Designing a minibinder for a Chromobacterium thioesterase domain-containing protein

Target sequence: MTETESALQLAEHSALAMLSQDRASASLGMELLEVAPGRARLRMRVRDDMLNGFQLCHGGLLCALADTAFAVACNSWGPRALGAAISMEYLLPARSGDCLLAEAECLHQGGQQGLYDVRVSNQRGEVLALLRGRSHRPAS

Starting binder sequence: QDFAEDFGLAPLERLVREGVDDPALREEMLAFLRRLAEAENPVRVALRGWQGYQSRLYEQGLEDQARRLSNALLAAIDRRRRAEEARRQ

Structure prediction before any mutation:
Amino acid sequence: MTETESALQLAEHSALAMLSQDRASASLGMELLEVAPGRARLRMRVRDDMLNGFQLCHGGLLCALADTAFAVACNSWGPRALGAAISMEYLLPARSGDCLLAEAECLHQGGQQGLYDVRVSNQRGEVLALLRGRSHRPAS
Amino acid sequence: QDFAEDFGLAPLERLVREGVDDPALREEMLAFLRRLAEAENPVRVALRGWQGYQSRLYEQGLEDQARRLSNALLAAIDRRRRAEEARRQ
């Protein structure tokens, strides 16, 4: 097994361990499409019970999707990592029936700190939101 | 023996048969478990499908069943991984 194949297997195993126990993502219907070292792609369909009073997907649920993608990506290296900070910019609304795609990518991973971007888009390719997350690896 | 590749389908099958009343969901999940048993990379197969079944179980109010199934899945995957590592050493 090559080192690249081992890294992919580790990323996949770490994602399964996280997501199989993640009731929040399961209850929201999130689905992992891809994981690799420092990368994750998740999907979520917007249901009617996710809408706010303006009939748009609740911004907190867009954030939940992006944060889950960030968490999978930063834990894809082997060492356990926690979210230390996130910031999110909402650009366009998400609507009932939209199929949302969150794509997380590592910008930088140091020994204890990592920096990640997540882009949330709809089925038409429109970017709805951007999250930047900083991760922290606690001491073993 | 722990090198046998009979990893954990019986407990998961039992949990599905006893805990999932919806016949269509039950049969889909049993078929999924057979794919896991036959898979070269069961982790990847689980990643592609497991959350969807978890979501459907939660929608049906079967939260305890979903939790027990996820625990059983992780245990079976870990047993298979440890057995594969032991054969390589």

Every structure and binding change described here is a computer model's prediction, not an experimental observation.

1. Does p.Leu74Phe make the starting binder hold the target better? Prediction: no, it binds worse. Leu74, in the binder's helix 5, nestles against target Leu16, Ala17, Ser20 and Gln21. With phenylalanine the model cannot place the binder reliably, so the new contacts are unknown. A rigid ring may be too bulky here. The starting design remains the current lead.

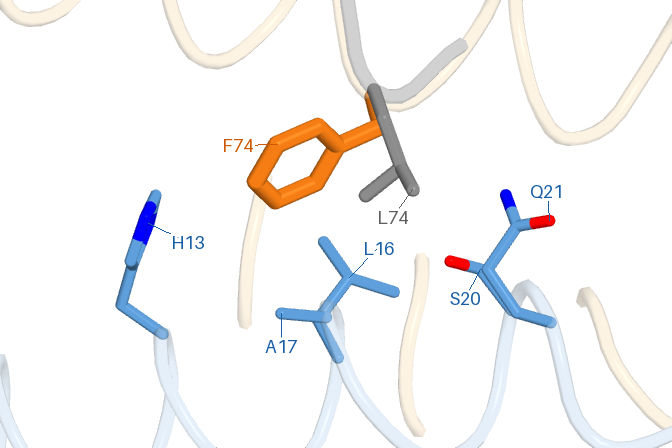
Binder p.Leu74Phe near target His13, Leu16, Ala17, Ser20 and Gln21, with the old side chain gray, the new one orange and target residues blue. Dashes in these pictures mark polar contacts in a single prediction; a bond that most other predictions lack is treated as absent in the text.

2. Can you tell me whether p.Glu59Gln improves or worsens binding? Prediction: neither; it looks neutral. The mutation removes a negative charge from binder helix 4, but neither side chain makes a lasting contact with the target, which probably explains the indifference. Glu59 stays.

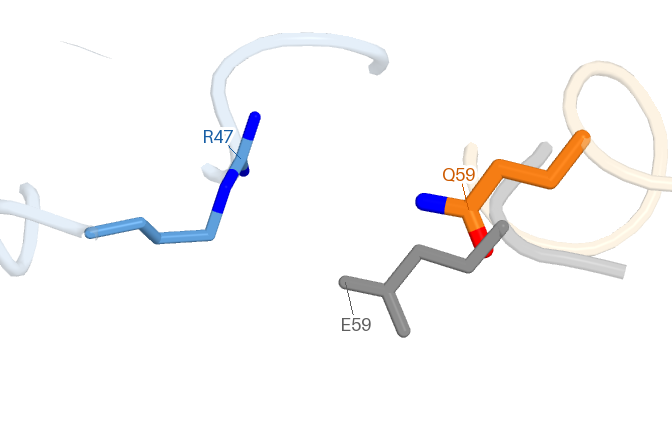
Binder p.Glu59Gln, shown with target Arg47.

3. Is binding lower or higher after p.Arg67Gln and p.Ile77Val together? Prediction: higher. Both sit in binder helix 5. Arg67 has no stable partner, whereas Gln67 hydrogen-bonds to target Arg23, plausibly because a neutral amide can approach where another positive charge is repelled. Ile77 only grazes target His13 and Leu16, while the smaller valine settles against Leu16. Elsewhere, binder Gln51 gains contact with target Glu31 and Leu32, and binder Trp50 leaves target Ser20. Neither mutation is tried alone, so the credit cannot be divided. Both enter the current lead.

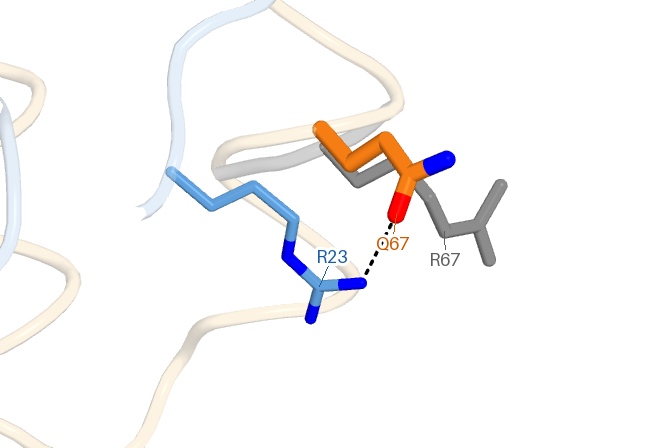
Binder p.Arg67Gln beside target Arg23.

4. What does p.Leu47Ile do to complex formation? Prediction: it disfavours it. From binder helix 4, Leu47 fills a largely nonpolar patch made by target Glu12, Ala15, Leu16 and Leu32. Isoleucine misses Ala15, and other binder contacts shift: Gln51, for example, trades target Glu31 and Leu32 for a hydrogen bond to Ser25. Isoleucine is just as greasy but branches closer to the backbone, so shape is the likely problem. Leu47 stays.

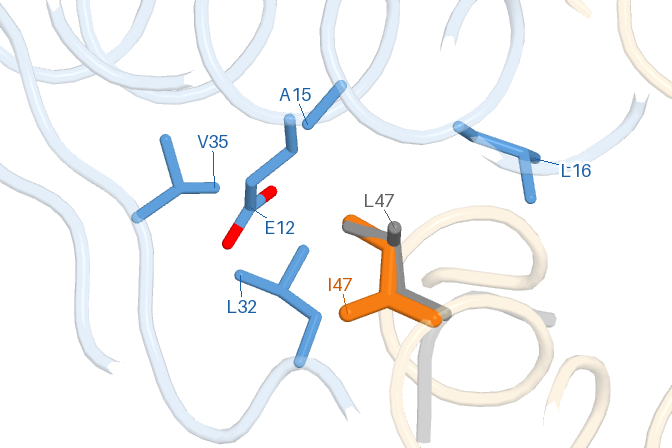
Binder p.Leu47Ile among target Glu12, Ala15, Leu16, Leu32 and Val35.

5. Does p.Tyr58Phe make the binder grip better? Prediction: no, binding stays about the same. In the current lead, Tyr58 of helix 4 rests on target Ala26. Phenylalanine keeps that contact and also reaches target Arg23. The hydroxyl thus seems dispensable when the six-membered ring remains. With nothing clearly gained, Tyr58 is retained.

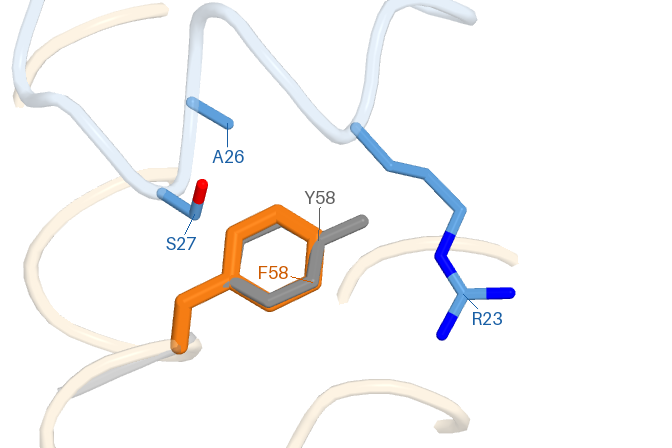
Binder p.Tyr58Phe beside target Arg23, Ala26 and Ser27.

6. Does p.Leu74Lys improve or worsen binding? Prediction: it worsens it. Binder Leu74 lies against target Ala17 in the current lead. Lysine lies against target Gln21 instead, and binder Ser70 loses its packing with target Ser20. Taken with the phenylalanine mutant, this suggests that the site prefers a nonpolar side chain of moderate size. Leu74 stays.

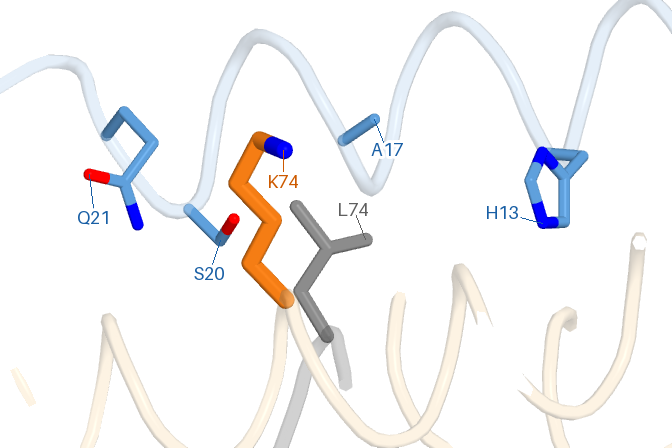
Binder p.Leu74Lys near target His13, Ala17, Ser20 and Gln21.

7. After p.Glu63Asp, is binding lower or higher? Prediction: neither; essentially the same. Glu63, in binder helix 5, merely brushes target Arg23. The shorter aspartate sits against that arginine and forms a salt bridge, but binder Gln51 loses target Glu31 and Leu32. The changes may cancel, or the bridge may be worth little, since charges give up favourable contacts with water to pair. The current lead keeps Glu63.

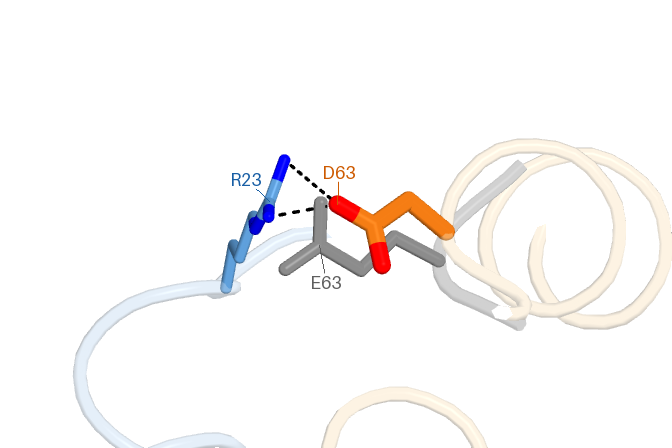
Binder p.Glu63Asp beside target Arg23.

8. How does p.Leu47Met affect complex formation? Prediction: it leaves it essentially unaffected. Methionine keeps target Glu12 and Leu32, gives up Ala15 and Leu16, and extends to Val35. Binder Gln51 and Arg81 also lose some packing. A flexible nonpolar chain can apparently find another, equally good fit. Losing target Ala15 is therefore not enough to explain the isoleucine result. Leu47 is kept.

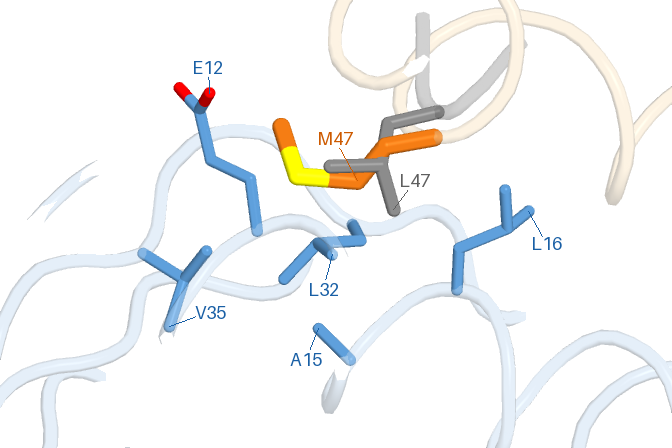
Binder p.Leu47Met among target Glu12, Ala15, Leu16, Leu32 and Val35.

9. Does p.Arg81Leu make the binder bind better? Prediction: yes, binding goes up a great deal. Arg81, in binder helix 5, leans on target His13, whereas leucine only skims Gln9 and His13. Farther away, binder Asp64 gains a salt bridge with target Arg23. The lighter local contact does not explain so large a gain. Perhaps removing a long, charged side chain lets the helix seat itself better. Leu81 joins the current lead.

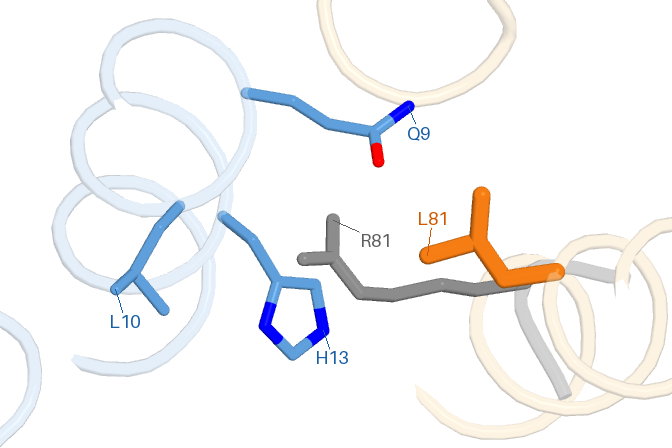
Binder p.Arg81Leu near target Gln9, Leu10 and His13.

10. Is p.Val43Thr an improvement or a setback for binding? Prediction: a setback. Val43, in binder helix 4, touches target Glu12 and His13, and so does threonine, so the contacts alone do not account for the loss. The two have similar shapes, but threonine replaces a methyl with a hydroxyl, which may be costly to shield from water. Val43 stays.

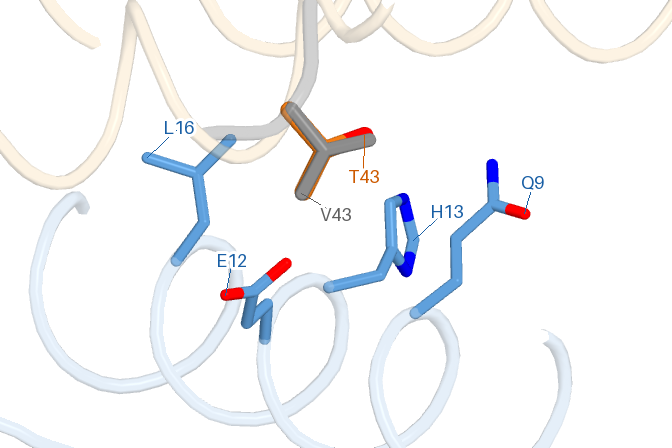
Binder p.Val43Thr near target Gln9, Glu12, His13 and Leu16.

11. Is binding lower or higher with both p.Arg44Ile and p.Gln54Glu? Prediction: much lower. In binder helix 4, Arg44 forms a salt bridge with target Glu12, while Gln54 hydrogen-bonds to the backbone of target Ser20 and touches Ala26. The mutant yields no trustworthy docked arrangement. Isoleucine cannot form a salt bridge, and glutamate lacks the amide that can donate a hydrogen bond to a backbone carbonyl. Either loss could be responsible, and neither mutation is adopted.

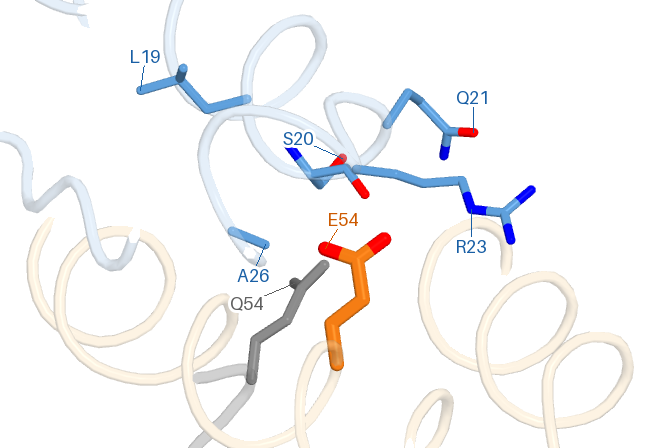
Binder p.Gln54Glu near target Leu19, Ser20, Gln21, Arg23 and Ala26.

12. What is the effect of p.Trp50His on complex formation? Prediction: it is favoured. Trp50, in binder helix 4, covers target Leu16, Leu19 and Ser20, and histidine keeps only Leu16 and Ser20. Binder Ala46 also loses target Leu16, binder Gln51 loses target Glu31, and binder Gln54 loses its hydrogen bond to target Ser20. These losses offer no explanation for the gain, although a smaller, more polar ring may fit more comfortably beside the serine. His50 goes into the current lead.

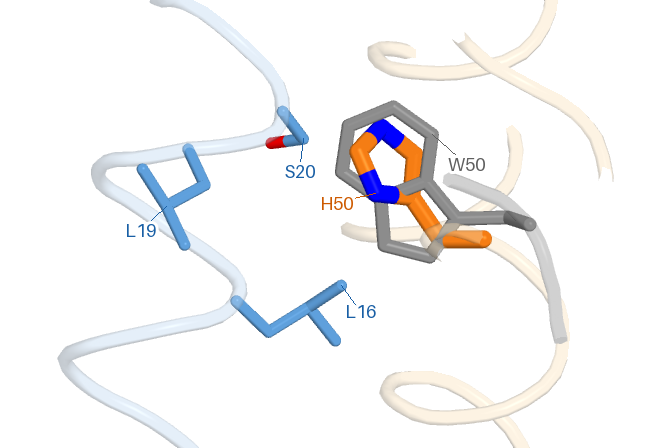
Binder p.Trp50His against target Leu16, Leu19 and Ser20.

13. Does p.Tyr58His strengthen binding? Prediction: no, it binds far worse. Binder Tyr58 now spans target Arg23, Ala26 and Ser27, and histidine retains only Ala26. Since phenylalanine is tolerated in an earlier lead, the likely cause is the smaller, more polar ring rather than the missing hydroxyl. Tyr58 stays.

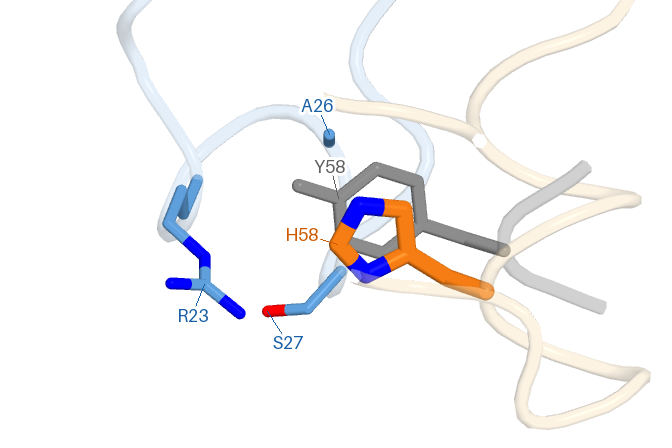
Binder p.Tyr58His beside target Arg23, Ala26 and Ser27.

14. Can you tell whether p.Leu47Tyr helps or harms binding? Prediction: it harms it greatly. Tyrosine keeps target Glu12, Leu16 and Leu32 and exchanges Ala15 for Val35. Binder Ala46 and Val77 gain contact with target Leu16, but binder His50 loses it, and binder Val43 leaves target Gln9. Contacts remain plentiful, yet a large, stiff ring probably cannot adapt to this patch as methionine does. Leu47 stays.

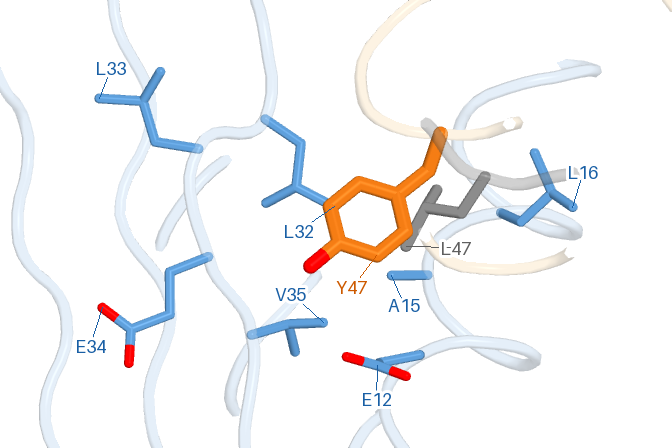
Binder p.Leu47Tyr near target Glu12, Ala15, Leu16 and Leu32 through Val35.

15. Is binding lower or higher after p.Arg14Glu with p.Val43Thr? Prediction: lower. Position 14, in binder helix 2, has no persistent target contact with either charge. Thr43 keeps target Glu12 and His13 but loses Gln9, and binder Ser70 loses its hydrogen bond to the backbone of target Ser20. Threonine is unfavourable by itself, so it is the likelier cause, and the charge reversal does not rescue it. The current lead is unchanged.

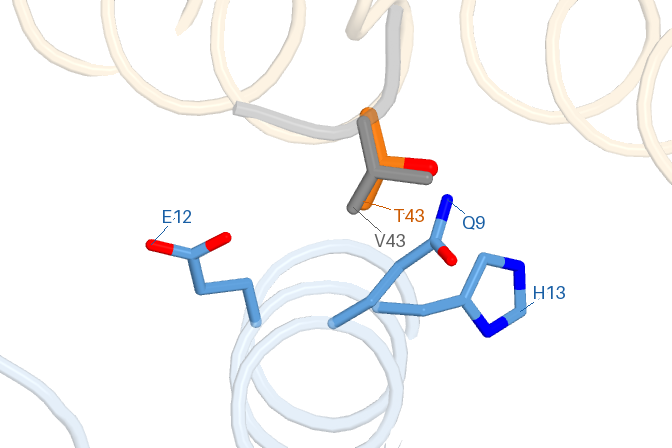
Binder p.Val43Thr near target Gln9, Glu12 and His13.

16. What happens to complex formation with p.Leu47Lys? Prediction: it is strongly disfavoured. Lysine forms a salt bridge with target Glu12 and still touches Leu32, but abandons Ala15 and Leu16. Binder Ser70 also loses its hydrogen bond to target Ser20. Methionine gives up Ala15 and Leu16 without harm, so the penalty probably comes from bringing a charge into a mostly nonpolar patch. Leu47 stays.

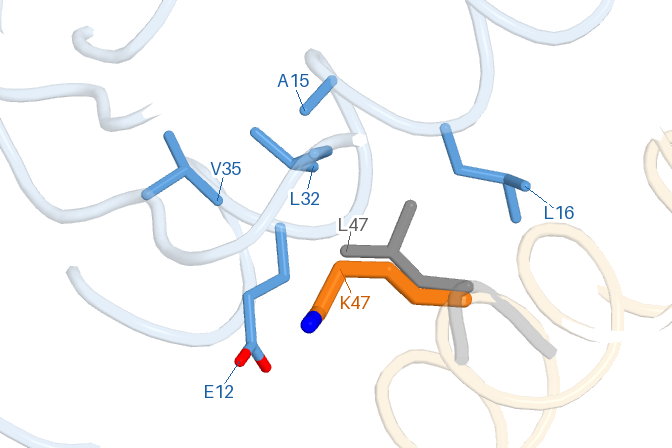
Binder p.Leu47Lys among target Glu12, Ala15, Leu16, Leu32 and Val35.

17. Do p.Val43Thr and p.Tyr58His together make the binder bind better? Prediction: no, far worse. Thr43 loses target Gln9, and His58 loses target Arg23 and Ser27. Between them on helix 4, binder His50 and Gln54 let go of target Leu16 and Ala26, respectively, although binder Val77 gains Leu16. Each mutation is harmful alone, and histidine's larger penalty suggests that it dominates. Neither is kept.

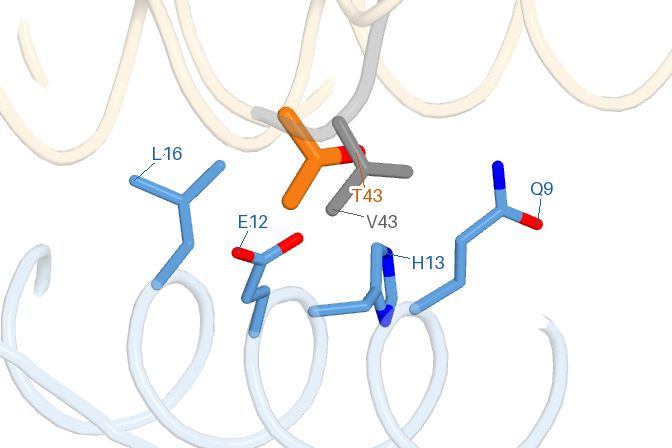
Binder p.Val43Thr near target Gln9, Glu12, His13 and Leu16.

18. Does pairing p.Tyr58His with p.Glu63Pro improve or worsen binding? Prediction: it worsens it severely. His58 holds target Ala26 and Ser27 but again loses Arg23, which Pro63, like the glutamate before it, hardly reaches. Binder Gln51 gains a hydrogen bond to the backbone of target Met30, while binder Ser70 loses its bond to target Ser20. Proline can disturb a helix, but histidine alone causes a large loss, so proline's share is unknown. The current lead stands.

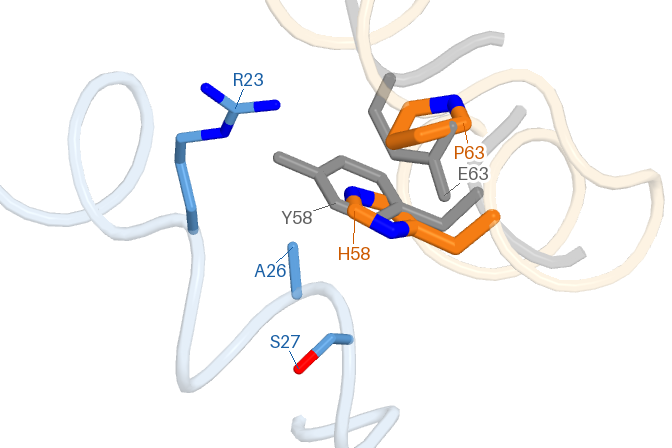
Binder p.Tyr58His and p.Glu63Pro near target Arg23, Ala26 and Ser27.

The best design overall is mutant 12, which carries p.Trp50His, p.Arg67Gln, p.Ile77Val and p.Arg81Leu. It is predicted to bind far better than the starting design, and its interface is modelled with confidence.

Final binder sequence: QDFAEDFGLAPLERLVREGVDDPALREEMLAFLRRLAEAENPVRVALRGHQGYQSRLYEQGLEDQAQRLSNALLAAVDRRLRAEEARRQ

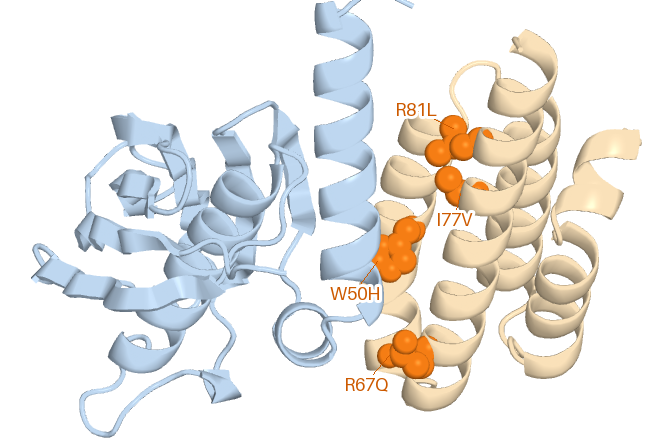
The final complex, with the target pale blue, the binder pale orange and side chains that differ from the start as orange spheres.

What, then, does this target want? The predictions favor two binder helices laid against its helical surface from Gln9 to Ser27, reaching across to Leu32. Nonpolar side chains of moderate size suit the core: valine at binder position 43 against target Gln9, Glu12 and His13; leucine, or methionine, at 47 against the patch around target Leu32; and leucine at 74 against target Leu16 and Ala17. Binder position 58 favors tyrosine or phenylalanine over target Arg23, Ala26 and Ser27, while histidine suits position 50 better than tryptophan.

Polar contacts complete the modelled interface, though most are not tested individually. Binder Arg44 and Asp64 form salt bridges with target Glu12 and Arg23. Binder Gln51 and Ser70 hydrogen-bond to the backbone of target Leu32 and Ser20, and binder Asp78 to target His13. Binder Asn71 bonds to target Gln21, as does Gln67 in the final model. The predictions also favor leucine over arginine at binder position 81, and Gln67 with Val77 as a pair.

They argue against large rings or lysine at binder positions 47 and 74, isoleucine at 47, threonine at 43, histidine at 58, and the combination of Ile44 with Glu54. Throughout, they favor a side chain that matches its site in size and polarity, and an added contact or salt bridge does not by itself bring a predicted gain.